An isoleucine in a loop, set between an aspartate and a valine, is the most distinctive residue of this site on a Eubacteriales protein of the SMI1/KNR4 family (SUKH-1). Around it lie a run of glycines, several aromatic rings and many acidic side chains.

Target sequence: MWAKFDFNDPYEGEIIESINNIPIPVEYIDFMKKHNGGEGDTGKSWLLLYPFEELVEINEDYQEYLKDGFIIGSNGGGELFGINGDGKYFIVPDIVEEEYLTVIGNSIENLPEDINRYWSNQ

The starting design was a helical minibinder of 87 residues: MKELIELFEKMLKAKDPEARRELIKEYFKKYKELLEKAETKEEKKEVIKENRKAMAKAFKESGGKMAYEEFLEVRKEFGKELNEILQ

That isoleucine is the target's I95, and the glycines are G76 to G78. The binder faced them mainly with its third and fourth helices. A script chose the edits, applying each trial to the best design so far, called the parent sequence here. All structures and binding outcomes are predictions, with no experiment behind them.

The first trial, K60S/E69I, made the design far less likely to bind, by the model. In helix 3, the binder's K60 had formed a salt bridge with target D61, hydrogen-bonded to the backbone of E60 and leaned against Y65. The binder's E69 had only grazed target Y100. The edited binder could not be placed reliably, so neither edit can be singled out.

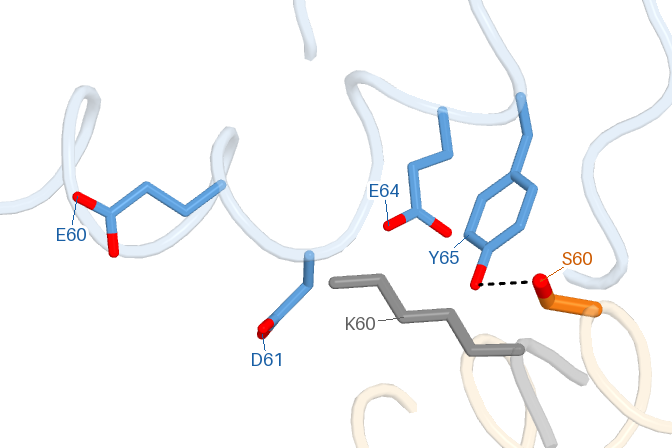
K60S near target E60, D61, E64 and Y65, with the old side chain gray, the new one orange and target residues blue. The close-ups each come from a single predicted structure, whose polar contacts are dashed; the text goes by what most predictions agree on, which may be fewer bonds.

With Y68I/L86I, both in helix 4, predicted affinity stayed about level. Isoleucine 68 kept the tyrosine's contacts with target P93, I95 and Y100 but gave up its hydrogen bond to the I95 backbone. Isoleucine 86 covered target W46 and G76 as leucine had. The edits were not kept.

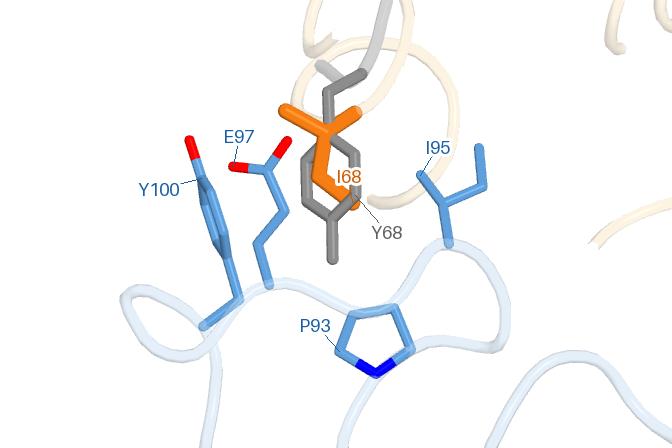
Y68I beside target P93, I95, E97 and Y100.

M55F also left predicted affinity essentially unchanged. This helix 3 position rested against target D94 and I95 with either side chain, so the ring found no new partner. Methionine stayed.

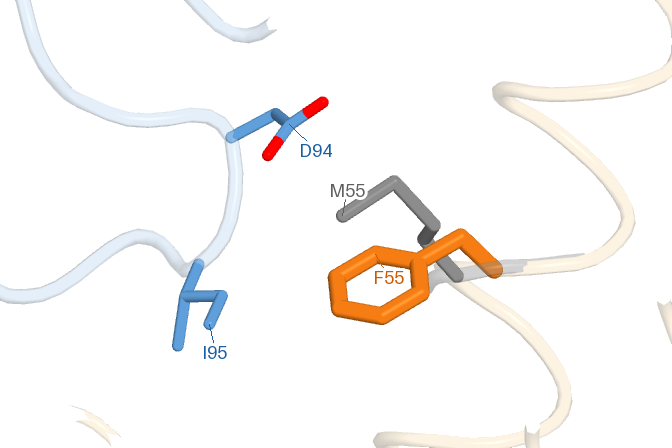
M55F beside target D94 and I95.

Next came K41R/G79H, and predicted affinity rose. In helix 3, position 41 traded a salt bridge with target D6 for one with E39. In helix 4, where glycine had made no lasting contact, histidine hydrogen-bonded to the backbone of target K44 and lay against S45 and W119. Filling that space with a polar ring plausibly helped, though the edits were never separated. Both entered the parent sequence.

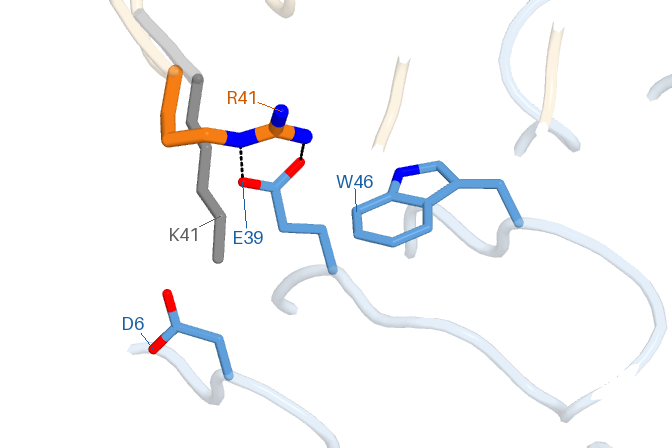
K41R with target D6, E39 and W46.

F28S/L86I sent predicted affinity sharply down. The binder's F28, in helix 2, had been touching target G78, which serine did not reach. The binder shifted on the target, and its I86 only brushed W46. Since L86I had been tolerated in an earlier pair, suspicion falls on losing the phenylalanine, which may also have supported the binder's fold.

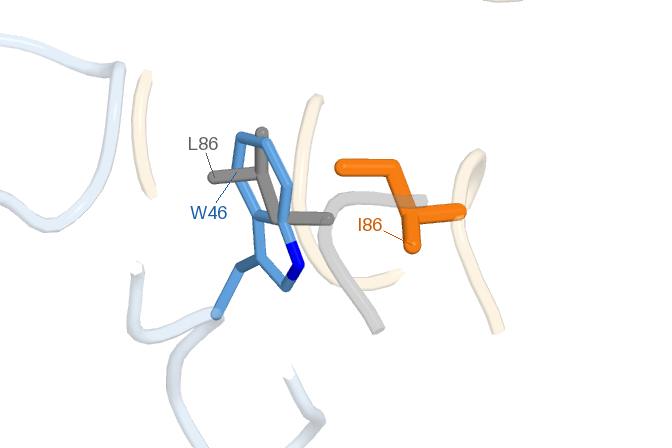
L86I near target W46, with the old binder overlaid on the new pose.

After L72M, the design was about as likely to bind as before, by the model. Methionine preserved this helix 4 position's contact with target P93 and also reached E79, an acid that offers a nonpolar chain little. Leucine was retained.

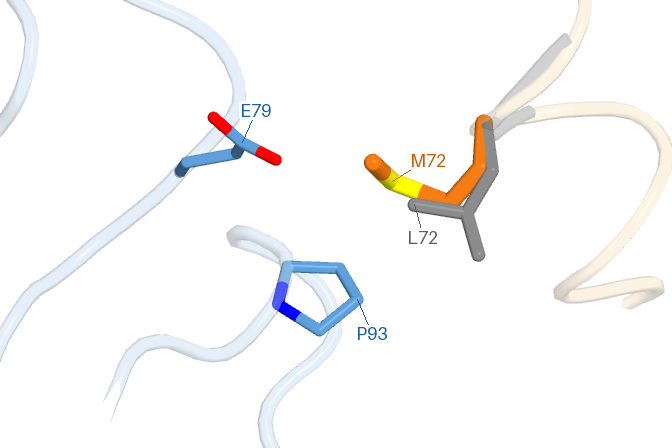
L72M with target E79 and P93.

E33K made no real difference to predicted affinity either, and was dropped. Neither side chain at this helix 2 position engaged the target, so its acids presumably lay too far away to reward the charge reversal.

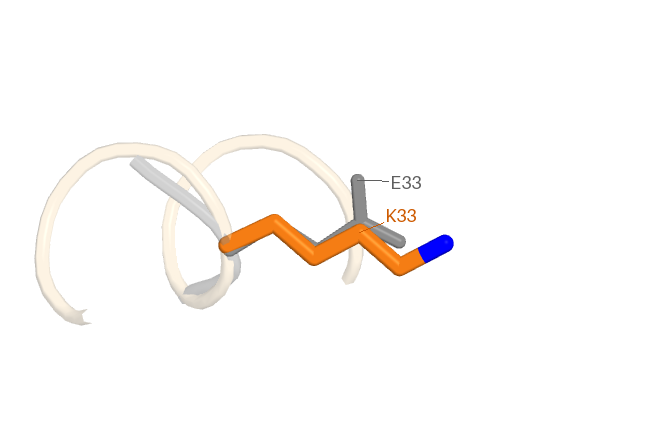
E33K, with no target residue close enough to draw.

Predicted affinity fell with K45R/R52I, both in helix 3. Arginine 45 formed a salt bridge with target E39 and reached L48. The binder's R52 had lain along target I58, Y62 and L80, with a salt bridge to D61 and a hydrogen bond to Y62. Isoleucine kept only nonpolar contact with Y62 and L80. The lost polar bonds are a tempting explanation, but binder F28, Y31 and F71 also lost contacts with the target's glycine loop.

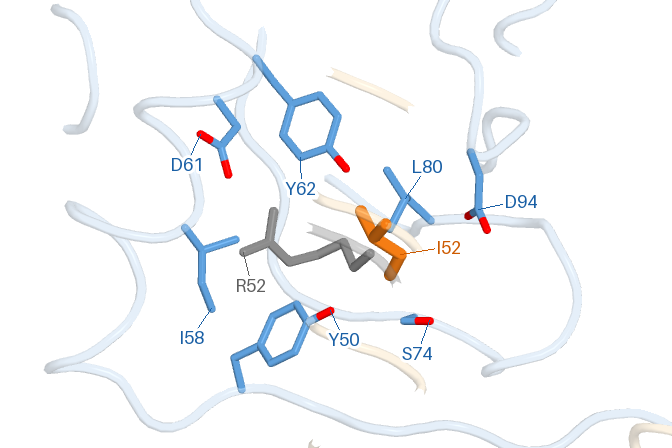
R52I among target I58, D61, Y62, L80 and their neighbors.

L12F/R75M made the design more likely to bind, by the model. From helix 1, phenylalanine settled against target I95, which leucine had hardly reached. In helix 4, methionine gave up arginine's hydrogen bond to the backbone of target G77, kept G78, and added E79 and W119. Both edits brought nonpolar surface to hydrophobic partners, so either could have contributed. The parent sequence took both.

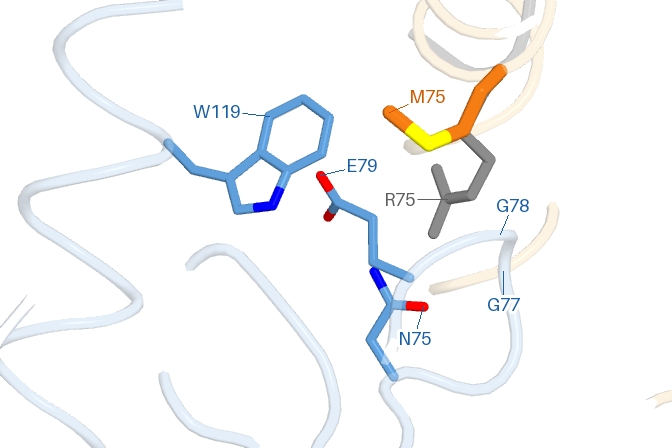
R75M with target N75, G77, G78, E79 and W119.

For F12H/R52Y, predicted affinity was much lower. The more polar histidine lost the hold on target I95. Tyrosine 52 still met target I58, Y62 and L80 and made hydrogen bonds there, but could not replace the salt bridge to D61. Either edit, or both, may have caused the drop.

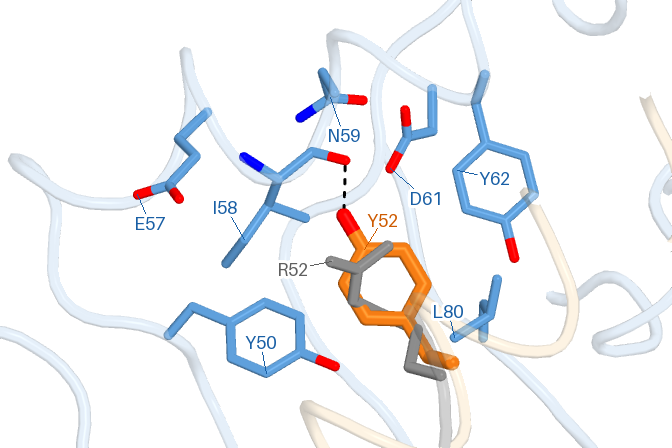
R52Y among target I58, D61, Y62, L80 and their neighbors.

F59V/L86G lowered predicted affinity. In helix 3, valine still touched target Y65 and I95 but fell short of E97. Glycine 86 lost target G76 and nearly all contact with W46. Both edits removed hydrophobic bulk, and glycine may also have loosened the end of helix 4.

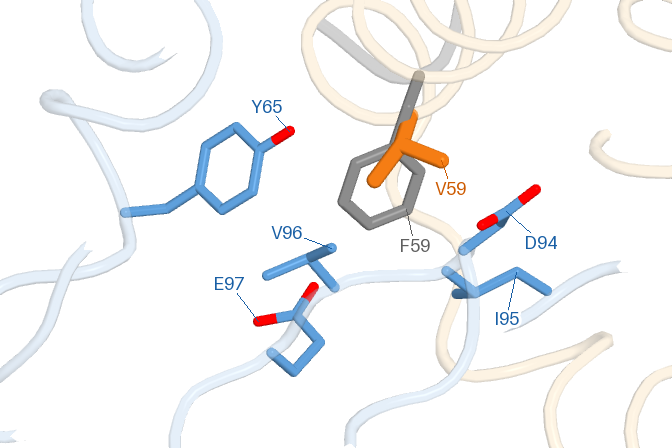
F59V beside target Y65, D94, I95, V96 and E97.

The F12Y/Y68W design was less likely to bind, by the model. Tyrosine 12 only skimmed target I95. Tryptophan 68 still met target P93, I95, E97 and Y100, but its hydrogen bond went to E97 instead of the I95 backbone. Binder F59 and F71 lost contacts nearby, suggesting that the larger side chains crowded this patch.

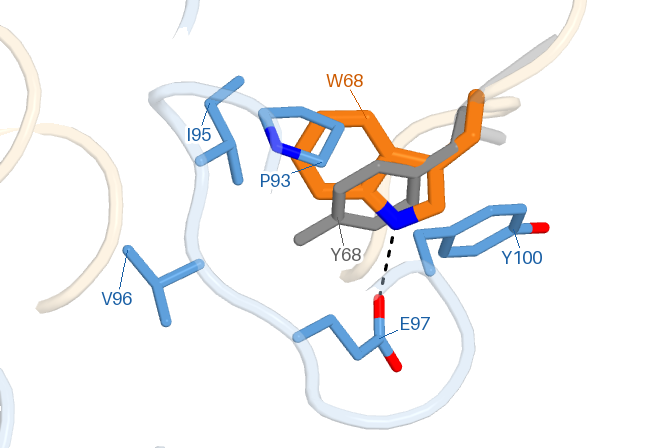
Y68W beside target P93, I95, V96, E97 and Y100.

K45R/R52L held predicted affinity roughly steady and was not adopted. Arginine 45 kept the salt bridge to target E39 and added L48. Leucine 52 abandoned target I58, D61 and Y62 for L80 and D94. Arginine's polar bonds were therefore dispensable here. Leucine may suit a helix better than the branched isoleucine tried earlier, though the parent sequence had changed in between.

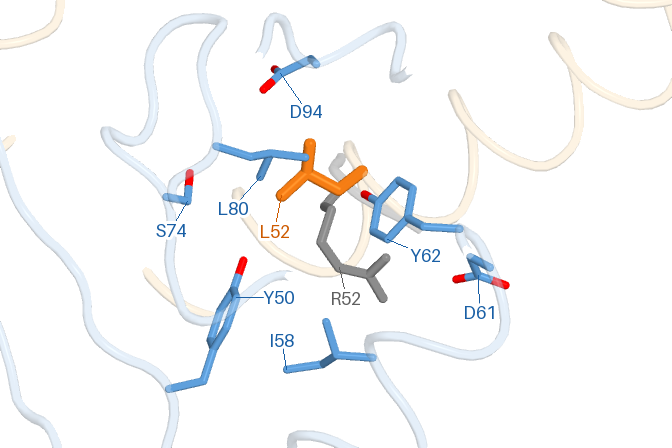
R52L among target I58, D61, Y62, L80, D94 and their neighbors.

L82M brought no appreciable change in predicted affinity. Either side chain in helix 4 lay against target G77, which apparently accepted both as nonpolar cover. Leucine remained.

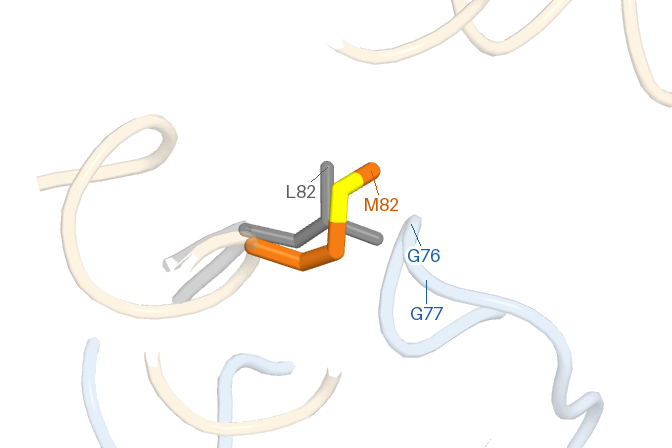
L82M next to target G76 and G77.

With F59M/F71Y, the design was neither more nor less likely to bind, by the model. Methionine 59 kept target Y65 and I95 and exchanged E97 for V96. In helix 4, tyrosine 71 stayed on target I95 and gained a hydrogen bond to D94, but let go of G78 and P93. The gains and losses may have canceled, and both phenylalanines stayed.

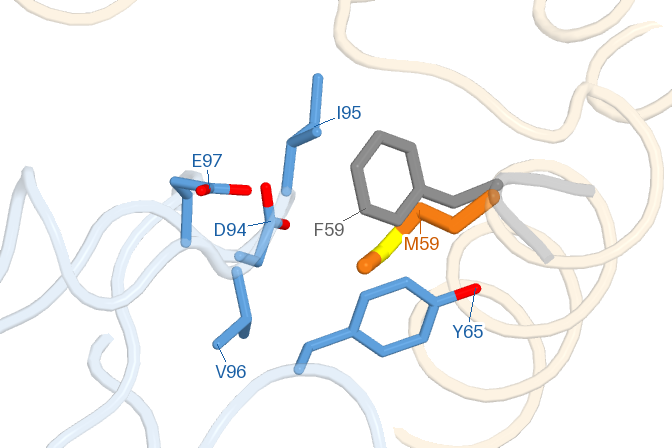
F59M beside target Y65, D94, I95, V96 and E97.

Predicted affinity was lower after M66K. From the loop between helices 3 and 4, methionine had touched target I95, whereas lysine found no stable partner. The binder moved, its F12 leaving I95 and its F28 and Y31 leaving the glycine loop. A charge seems to have been a poor fit beside this hydrophobic cluster, even on an acidic target.

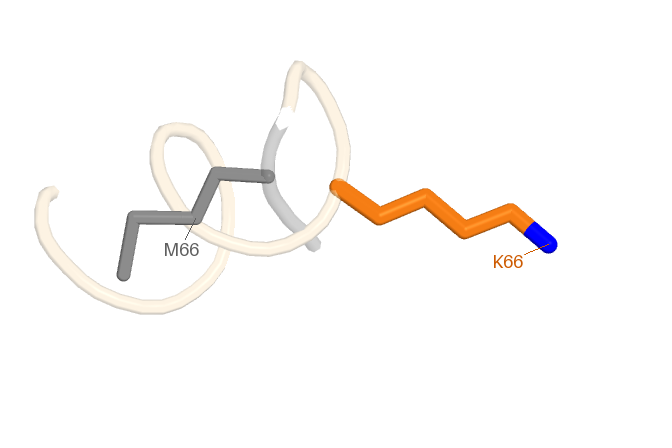
M66K with the old binder overlaid on the new pose and no target residue close enough to draw.

F59H left predicted affinity about where it was, and was set aside. Histidine kept target Y65, I95 and E97, added V96 and hydrogen-bonded to E97. A polar ring could evidently stand in for phenylalanine, perhaps because this spot borders an acid.

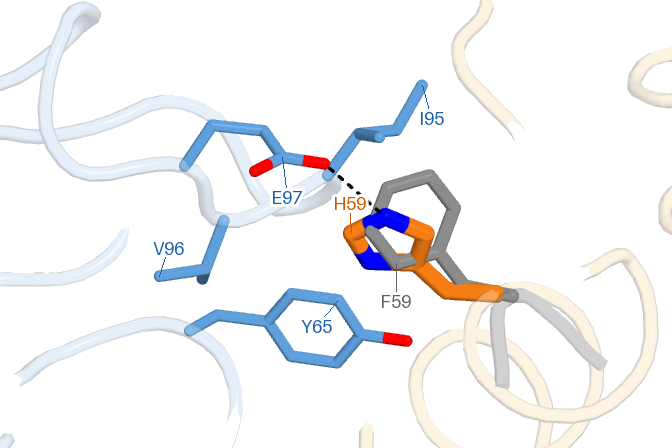
F59H beside target Y65, I95, V96 and E97.

Y68L raised predicted affinity and joined the parent sequence. Leucine kept all of tyrosine's partners, target P93, I95, E97 and Y100, while the hydrogen bond to the I95 backbone gave way to a backbone-mediated one with Y100. Binder M66 exchanged its I95 contact for a backbone hydrogen bond with target E97, and binder L72 reached Y100. The smaller residue may have let this end of helix 4 settle closer. Size alone is unlikely to explain it, since isoleucine had brought no gain in an earlier pair.

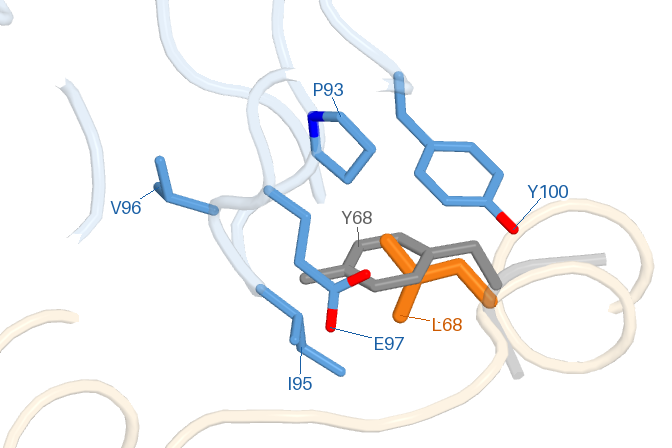
Y68L beside target P93, I95, V96, E97 and Y100.

With Y27R, predicted affinity fell, and the edit was discarded. The helix 2 tyrosine had scarcely met target D94, while arginine formed a salt bridge with it. The contacts do not explain the decline, though the ring may have mattered within the binder.

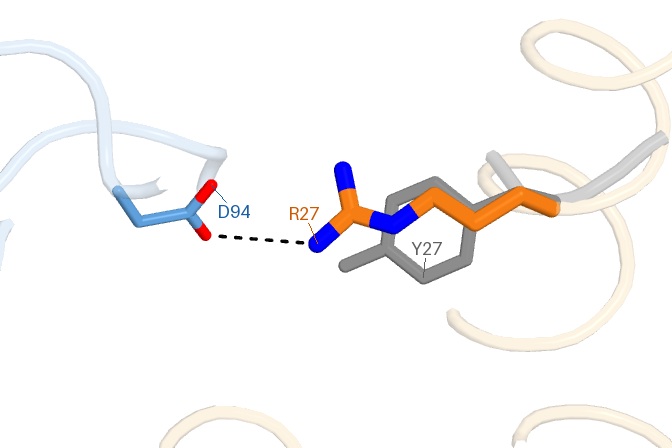
Y27R near target D94.

The best design overall was the one produced by the Y68L trial, carrying L12F/K41R/Y68L/R75M/G79H. By the model, it was far more likely to bind than the starting design, and its interface was predicted with confidence.

Final sequence: MKELIELFEKMFKAKDPEARRELIKEYFKKYKELLEKAETREEKKEVIKENRKAMAKAFKESGGKMALEEFLEVMKEFHKELNEILQ

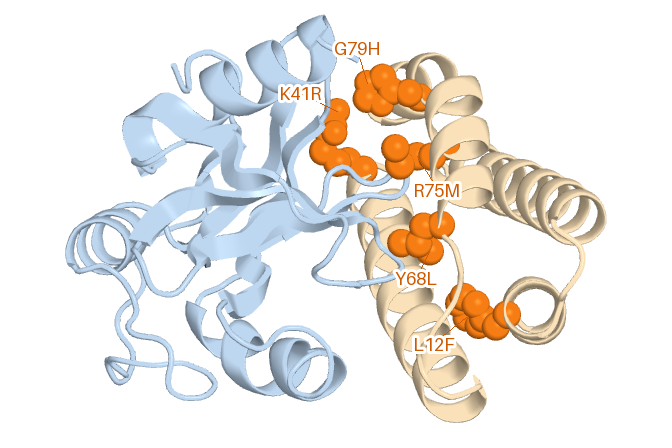
The final complex, with the target pale blue, the binder pale orange and the side chains that differ from the start as orange spheres.

On this target, the predictions favor hydrophobic cover around I95, P93 and Y100, supplied by binder F12, F59, L68, F71 and L72. Leucine at 68 was the only gain traced to a single edit. Position 59 also accepted histidine and, in a pair, methionine. At target W119, the favored design placed a flexible nonpolar M75 and a polar ring, H79, that also reached the K44 backbone. It covered the target's glycine loop and W46 with binder Y31, I48, L82 and L86.

Positive residues suited the acids along helix 3, with binder R41 and K45 at target E39, K49 at E54 and R52 at D61, although leucine could serve at 52 alongside K45R. The predictions argue against a lysine at binder position 66 or an arginine at 27. Less certainly, since the evidence came from pairs, they discourage polar rings at 12, tryptophan at 68, isoleucine or tyrosine at 52, valine at 59, and cutting back F28, K60 or L86 to very small residues. An extra salt bridge or hydrogen bond was not enough by itself to raise predicted affinity.